A nanobody against a WYL domain-containing protein

The starting design is a 118-residue nanobody that lays its three CDR loops and part of its framework against a largely helical surface of a WYL domain-containing protein from Pseudomonadota. All structures and outcomes here are computed, and none has been checked by experiment.

Target sequence: MNYAQEQRLRFIDCMLVYYGRIGRKEVCDFFAVSGPTATRDFRLYSEVAPDNLVMDRASKAWIKSARFKRVYQ

Starting nanobody: QVQLVESGGGLVQAGGSLRLSCAASGSNMVFQNLGWYRQAPGKQRDFLAVIWPYTTPLYADSVKGRFTISRDNAKNTAYLQMNSLKVEDTAVYYCAANPVQTMFMGYWGQGTQVTVSS

Predicted starting complex, target first:
């Protein structure tokens, strides 16, 4: 995992801490990365923190789970 | 009703430093995050840095180790210390902020020009 990808994972973690949710659009818009890149970021975040995310099917966003523990400080 | 105003831009020689400031006016709203972006003519807007109240700041790879973001929560102000400036850092620099309830940067300044000469 390179520095740029780690920063995007830190962003996902922070957005869950402060807003309780995040979708791929937010990563794409914030960092100007492609949809497939953001998809890999969420997959890698889920590998690092398998209990942190729940998919909300209605909004297609990832939601902070009840077992959420922030990965980054 | 909320307005972000950037200051501190200007002309500087390569290798030099500048400190940008971003002040909120016209509101007592507290922002969750404060960030800096830049845009050179004909290019996409670049993310540079973002800071939350009690979290280690995030940086773009292109400015890691050269730029430092900070905030003064009492003044609702963000700063960007830019060191070891390069000609490719030439751009209009924008401050952005999110209120508590939105995931998008909802407030943007008008920008301040930074020009780095060789």
């Amino acid at each position: 995992m390179n520095y740029a990808q780690e920063q995007r994972l830190r962003f996902i973690d922070c957005m869950l801490v402060y807003y309780g949710r995040i979708g791929r659009k937010e990563v794409c818009d914030f960092f100007a990365v492609s949809g497939p890149t953001a998809t890999r970021d969420f997959r890698l975040y889920s590998e690092v923190a398998p209990d942190n995310l729940v998919m909300d099917r209605a909004s297609k966003a990832w939601i902070k789970s009840a077992r959420f523990k922030r990965v980054y400080q | 009703q909320v307005q972000l105003v950037e200051s501190g831009g200007g002309l500087v020689q390569a290798g030099g430093s500048l400190r940008l400031s971003c002040a909120a006016s016209g509101s007592n709203m507290v922002f969750q995050n404060l960030g800096w972006y830049r845009q050179a003519p004909g290019k996409q807007r670049d993310f540079l840095a973002v800071i939350w109240p009690y979290t280690t700041p995030l940086y773009a790879d292109s400015v890691k180790g050269r730029f430092t973001i900070s905030r003064d929560n009492a003044k609702n102000t963000a700063y960007l210390q830019m060191n070891s400036l390069k000609v490719e850092d030439t751009a209009v620099y924008y401050c952005a902020a999110n209120p508590v309830q939105t995931m998008f940067m909802g407030y943007w300044g008008q920008g301040t020009q930074v020009t780095v000469s060789s």

Numbering is sequential along each chain, with no antibody scheme. In CDR2, the binder's W52 rests on target F11, C14, M15 and Y18, and its L58 on target R10 and F11. CDR1 and CDR3 converge on target Y19, while the framework meets target Y3, F30 and F31. Each variant is made from and compared with the template, the best design so far.

G106R, in CDR3, ranks worse. The glycine has no lasting contact with the target, and the variant cannot be placed reliably, so contacts do not explain the result.

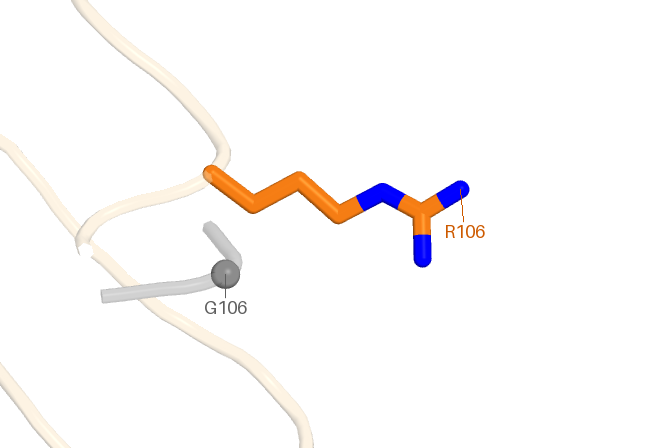
G106R, with no target residue near enough to draw; close-ups show old side chains in gray, new ones in orange and target residues in blue. Throughout, dashed lines are the polar contacts of just the one model drawn; a bond that most other predictions lack is treated as absent in the text.

With Q32N, in CDR1, predicted affinity falls. The glutamine lies against target Y18 and Y19. Asparagine keeps the amide on a shorter stem, and in this background the binding mode becomes uncertain.

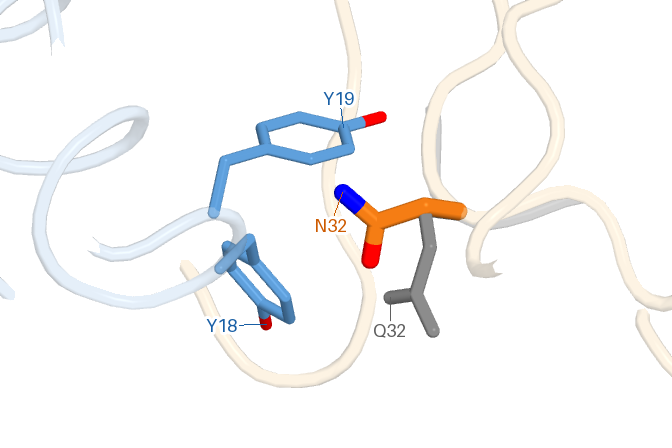
Q32N, overlaid on the template's pose, with target Y18 and Y19.

V100D, in CDR3, is less likely to bind, by the model. The valine only grazes target Y19, and the variant has no dependable placement. A charge at this aromatic edge may be costly to desolvate.

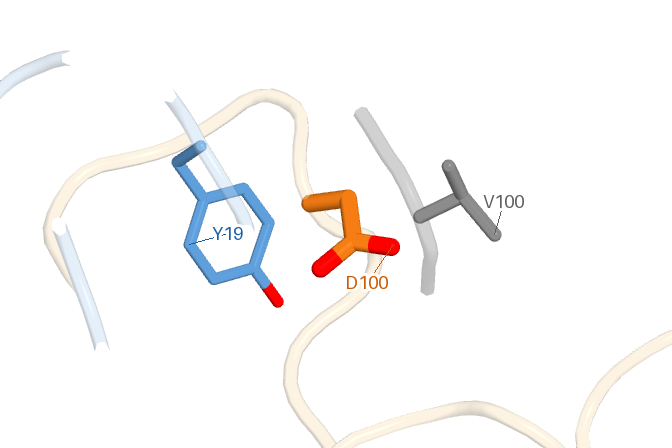
V100D, overlaid on the template's pose, with target Y19.

T102G, also in CDR3, ranks worse. The threonine hydrogen-bonds to target Y19 through its backbone. Glycine could do the same, yet the pose becomes doubtful, perhaps because the loop is more flexible.

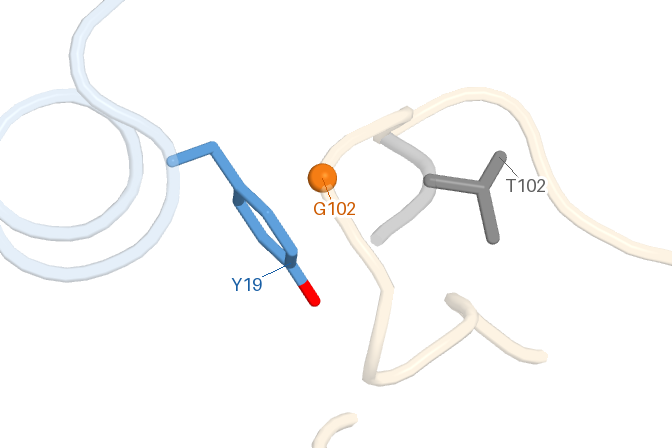
T102G beside target Y19.

Under T56V/P57Y/N98Y, the modelled interface deteriorates. In the template's CDR2, T56 hydrogen-bonds to the backbone of target Q73 and P57 brushes target Q7; in CDR3, N98 hydrogen-bonds to target Y19. Two small polar side chains and a rigid proline go together, leaving an uncertain pose and no single culprit.

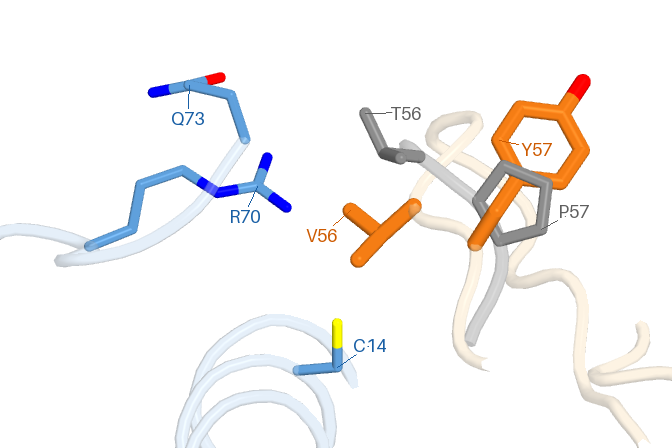
T56V/P57Y, overlaid on the template's pose, with target C14, R70 and Q73.

W52Y/T55N/P99I is expected to be a weaker binder. Besides the broad tryptophan ring, it replaces binder T55, which touches target C14 and hydrogen-bonds to R70, and binder P99, whose backbone bonds to target Y19. The new contacts are unresolved, and the three effects cannot be separated.

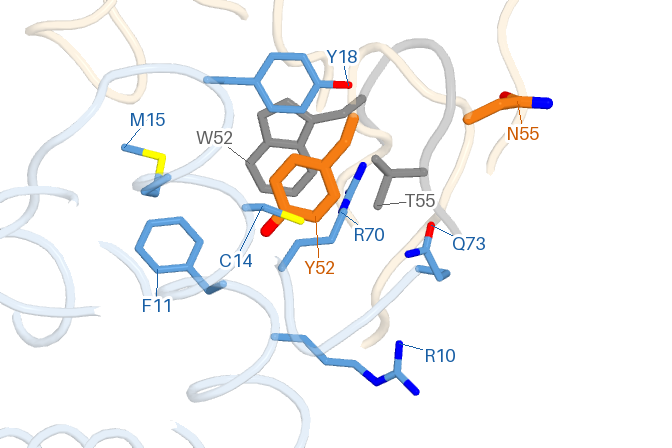
W52Y/T55N, overlaid on the template's pose, with target F11, C14, M15, Y18 and R70.

Q32N/Y54A/Y59F ranks better and becomes the template. Binder N32 stays against target Y18 and Y19 and adds a hydrogen bond to Y19. In CDR2, Y54 only skims target Y18, whereas A54 bonds to it through the backbone; F59 preserves a backbone bond to target Q7. Since Q32N alone ranks worse, the gain appears to need one or both of its companions.

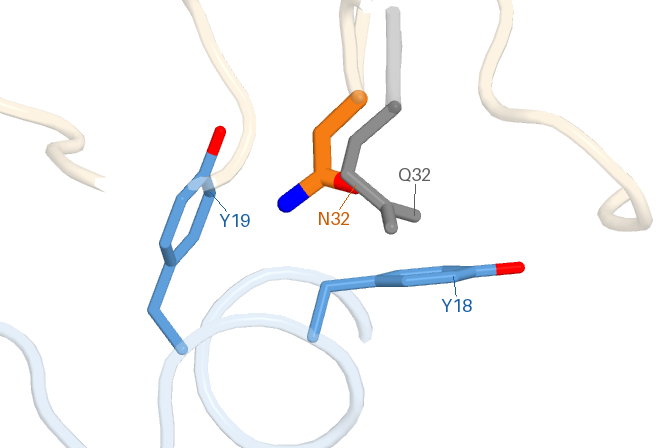
Q32N beside target Y18 and Y19.

With W52L, in CDR2, predicted affinity rises sharply, and the substitution is carried forward. Leucine keeps the packing against target F11 and C14 but gives up Y18. The hydrogen bond to target R70 passes from binder T55 to the backbone of A54, while binder N32 and F47 stop packing against target Y19 and F30, respectively. A smaller hydrophobic group may let the loop seat more comfortably.

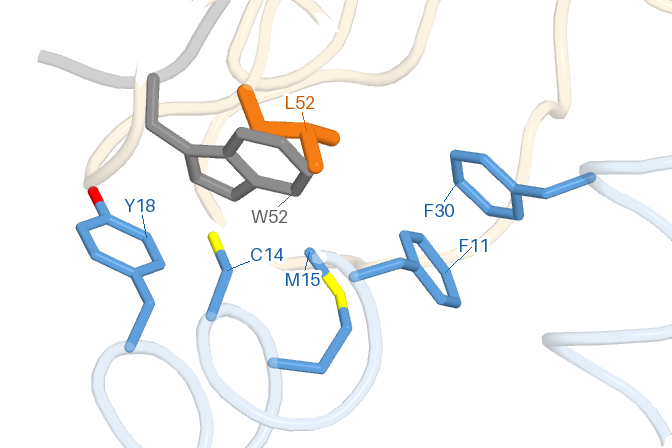
W52L among target F11, C14, M15, Y18 and F30.

V50W, in CDR2, is far less likely to bind, by the model. Valine sits against target F30, whereas the tryptophan variant finds no convincing position. There is probably too little room for an indole ring.

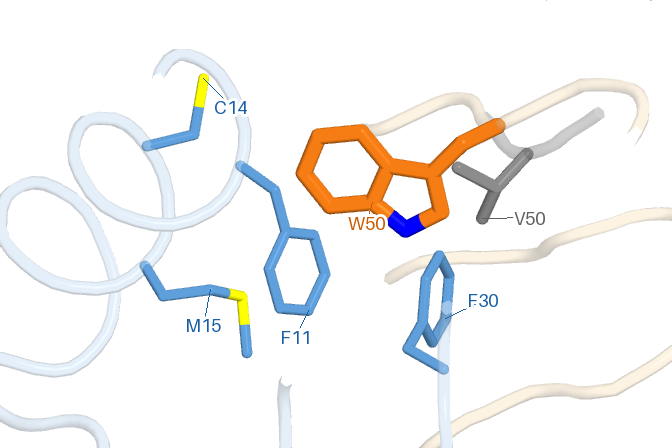
V50W with target F11, C14, M15 and F30.

L58M, further along CDR2, ranks worse. Leucine contacts target Q7, R10 and F11. Methionine loses R10, and the backbone bond from binder F59 to target Q7 also disappears. The unbranched chain seems a poorer match for this surface.

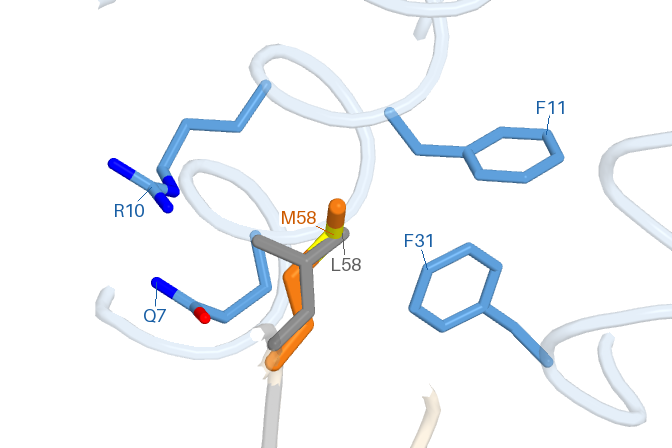
L58M with target Q7, R10, F11 and F31.

Predicted affinity falls steeply with N32L/L52P/F59E. In the template, N32 hydrogen-bonds to target Y18, L52 covers target F11 and C14, and the F59 backbone bonds to target Q7. The variant's placement is unreliable; the lost amide, the constraining proline and the added charge could each contribute.

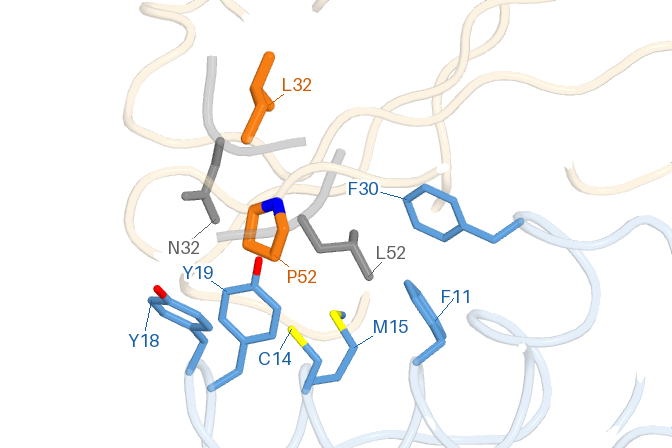
L52P and N32L with target F11, C14, Y18 and Y19.

N33P, in CDR1, leaves the ranking about the same and is not adopted. Proline retains the contact with target F30 but loses asparagine's hydrogen bond to Y19. A new backbone bond from binder N32 to that tyrosine, and contact between binder M103 and target I22, may compensate.

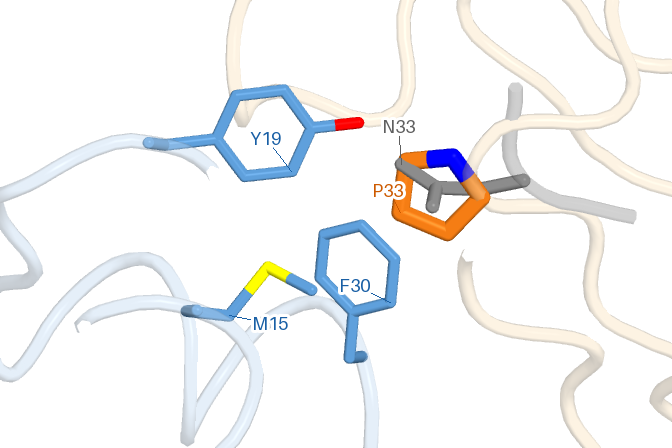
N33P with target M15, Y19 and F30.

With F104N, in CDR3, the modelled interface improves, and this variant becomes the template. Phenylalanine makes only glancing contact with target E26 and F30, and asparagine with E26 alone. The contacts offer little explanation, though a polar group may suit this peripheral position better than a poorly buried ring.

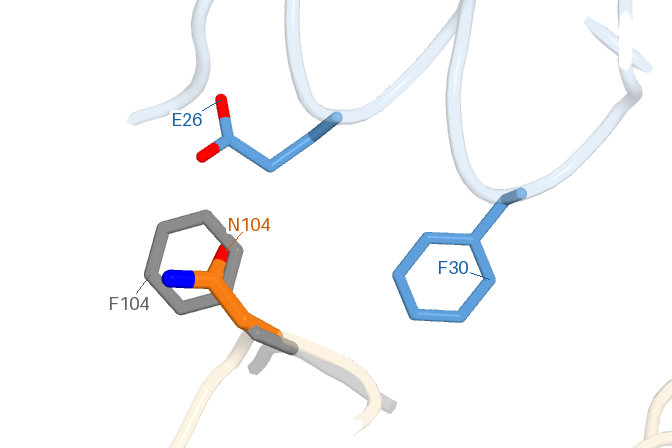
F104N near target E26 and F30.

L58A ranks far worse. Alanine touches target Q7 and F31 but loses leucine's hold on R10 and F11. Other contacts shift too: binder L52 trades target C14 for M15, and binder A54 loses its bond to target R70. Leucine's bulk may help keep CDR2 in register.

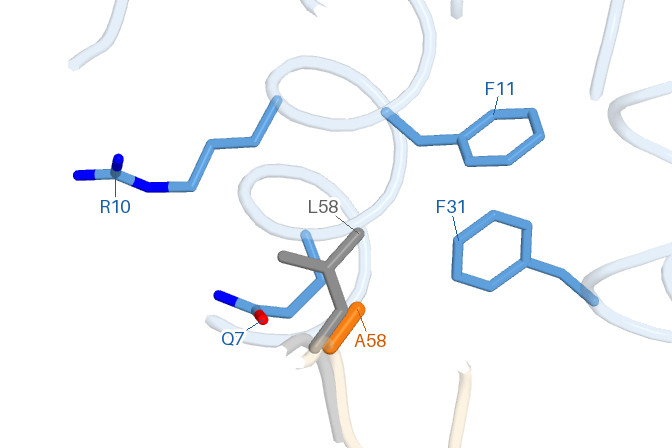
L58A with target Q7, R10, F11 and F31.

N33P/L34V/M103R is expected to be a much weaker binder. In CDR3, M103 lies along target M15, Y19, R21 and E26. Arginine forms a salt bridge with E26, but leaves M15 and Y19 and brings its positive charge near R21. In CDR1, hydrogen bonds from position 33 to target Y19 and from N32 to target Y18 vanish, while position 34 has no stable contact either way. Repulsion is a plausible cause, but is not isolated.

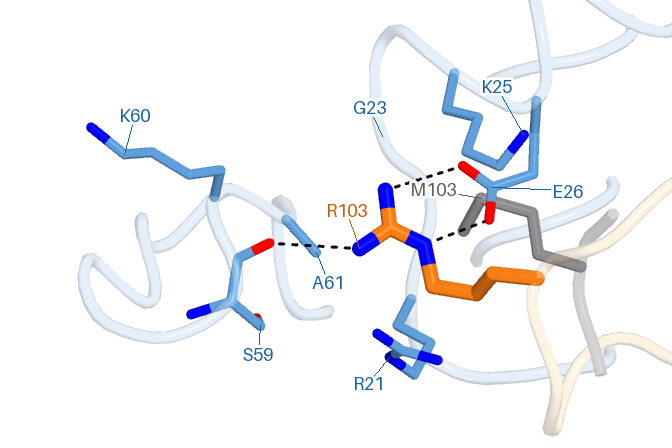
M103R, with the template overlaid on the variant's pose, near target R21, K25 and E26.

L52M/F59Y/M103R ranks far worse. Binder M52 and Y59 reproduce their predecessors' contacts, although L58 loses target Q7. Here R103 keeps methionine's partners and bridges to target E26, still close to target R21. The shared arginine suggests that the salt bridge does not repay the nearby like charge, though the other substitutions may matter too.

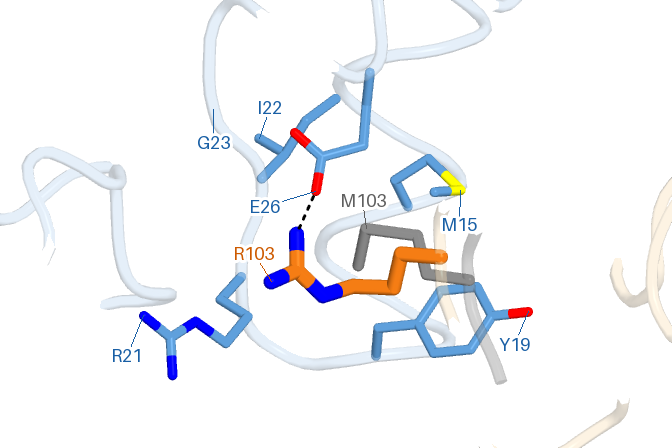
M103R with target M15, Y19, R21 and E26.

With L58H, the modelled interface deteriorates markedly. Histidine retains target R10 and F11 but exchanges Q7 for F31. Binder N32 and P53 let go of target Y18, which binder T55 now touches. The flat, polar ring apparently changes how the loops sit.

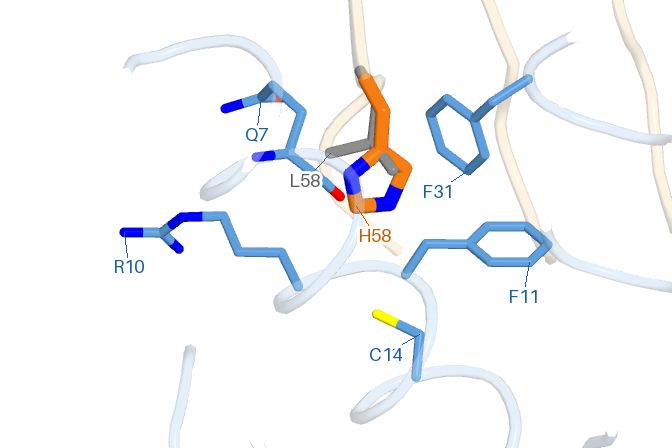
L58H with target Q7, R10, F11, C14 and F31.

N32Y/N98G/M103D is much less likely to bind, by the model. It replaces binder N32, hydrogen-bonded to target Y18 and Y19, and binder N98, now only in marginal contact with Y19. It also swaps methionine's long nonpolar chain for a short acid that could repel target E26. With no trustworthy pose, the blame cannot be apportioned.

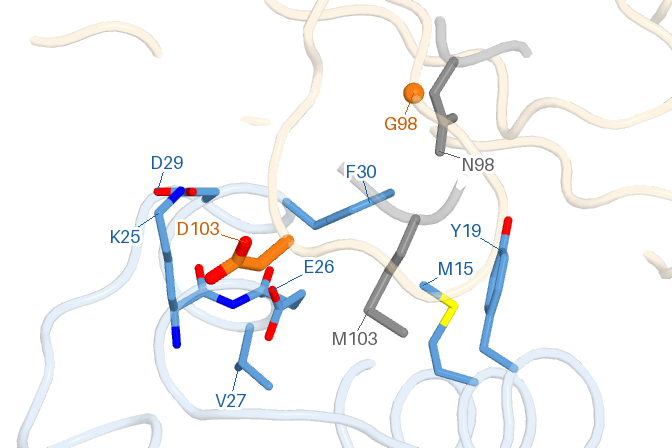
M103D and N98G, overlaid on the template's pose, with target M15, Y19, E26 and F30.

The best design overall carries Q32N/W52L/Y54A/Y59F/F104N. It ranks far better than the start, and its interface is predicted with confidence.

Final nanobody: QVQLVESGGGLVQAGGSLRLSCAASGSNMVFNNLGWYRQAPGKQRDFLAVILPATTPLFADSVKGRFTISRDNAKNTAYLQMNSLKVEDTAVYYCAANPVQTMNMGYWGQGTQVTVSS

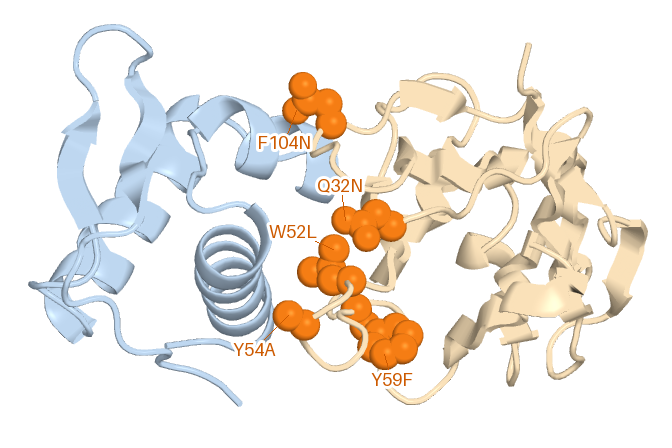
The whole final complex, with the target pale blue, the binder pale orange and side chains that differ from the start as orange spheres.

The predictions favor compact hydrophobic side chains in CDR2: valine at 50 against target F30, leucine at 52 against target F11 and C14, and leucine at 58 against target Q7, R10 and F11. Target Y18 and Y19 are served by hydrogen bonds from the binder's N32, N33 and T102 backbone, although N32 gains only in combination and proline is tolerated at 33. Binder M103 spans target M15, Y19, R21 and E26 without adding charge, and asparagine is preferred to phenylalanine at 104. Framework Y37 and F47 cover target F30 and F31.

The predictions disfavor tryptophan at binder positions 50 and 52, and methionine, alanine or histidine at 58. In CDR3 they count against aspartate at 100, glycine at 102 and arginine at 106. Either charge at 103 also looks best avoided, though that evidence comes only from combined substitutions.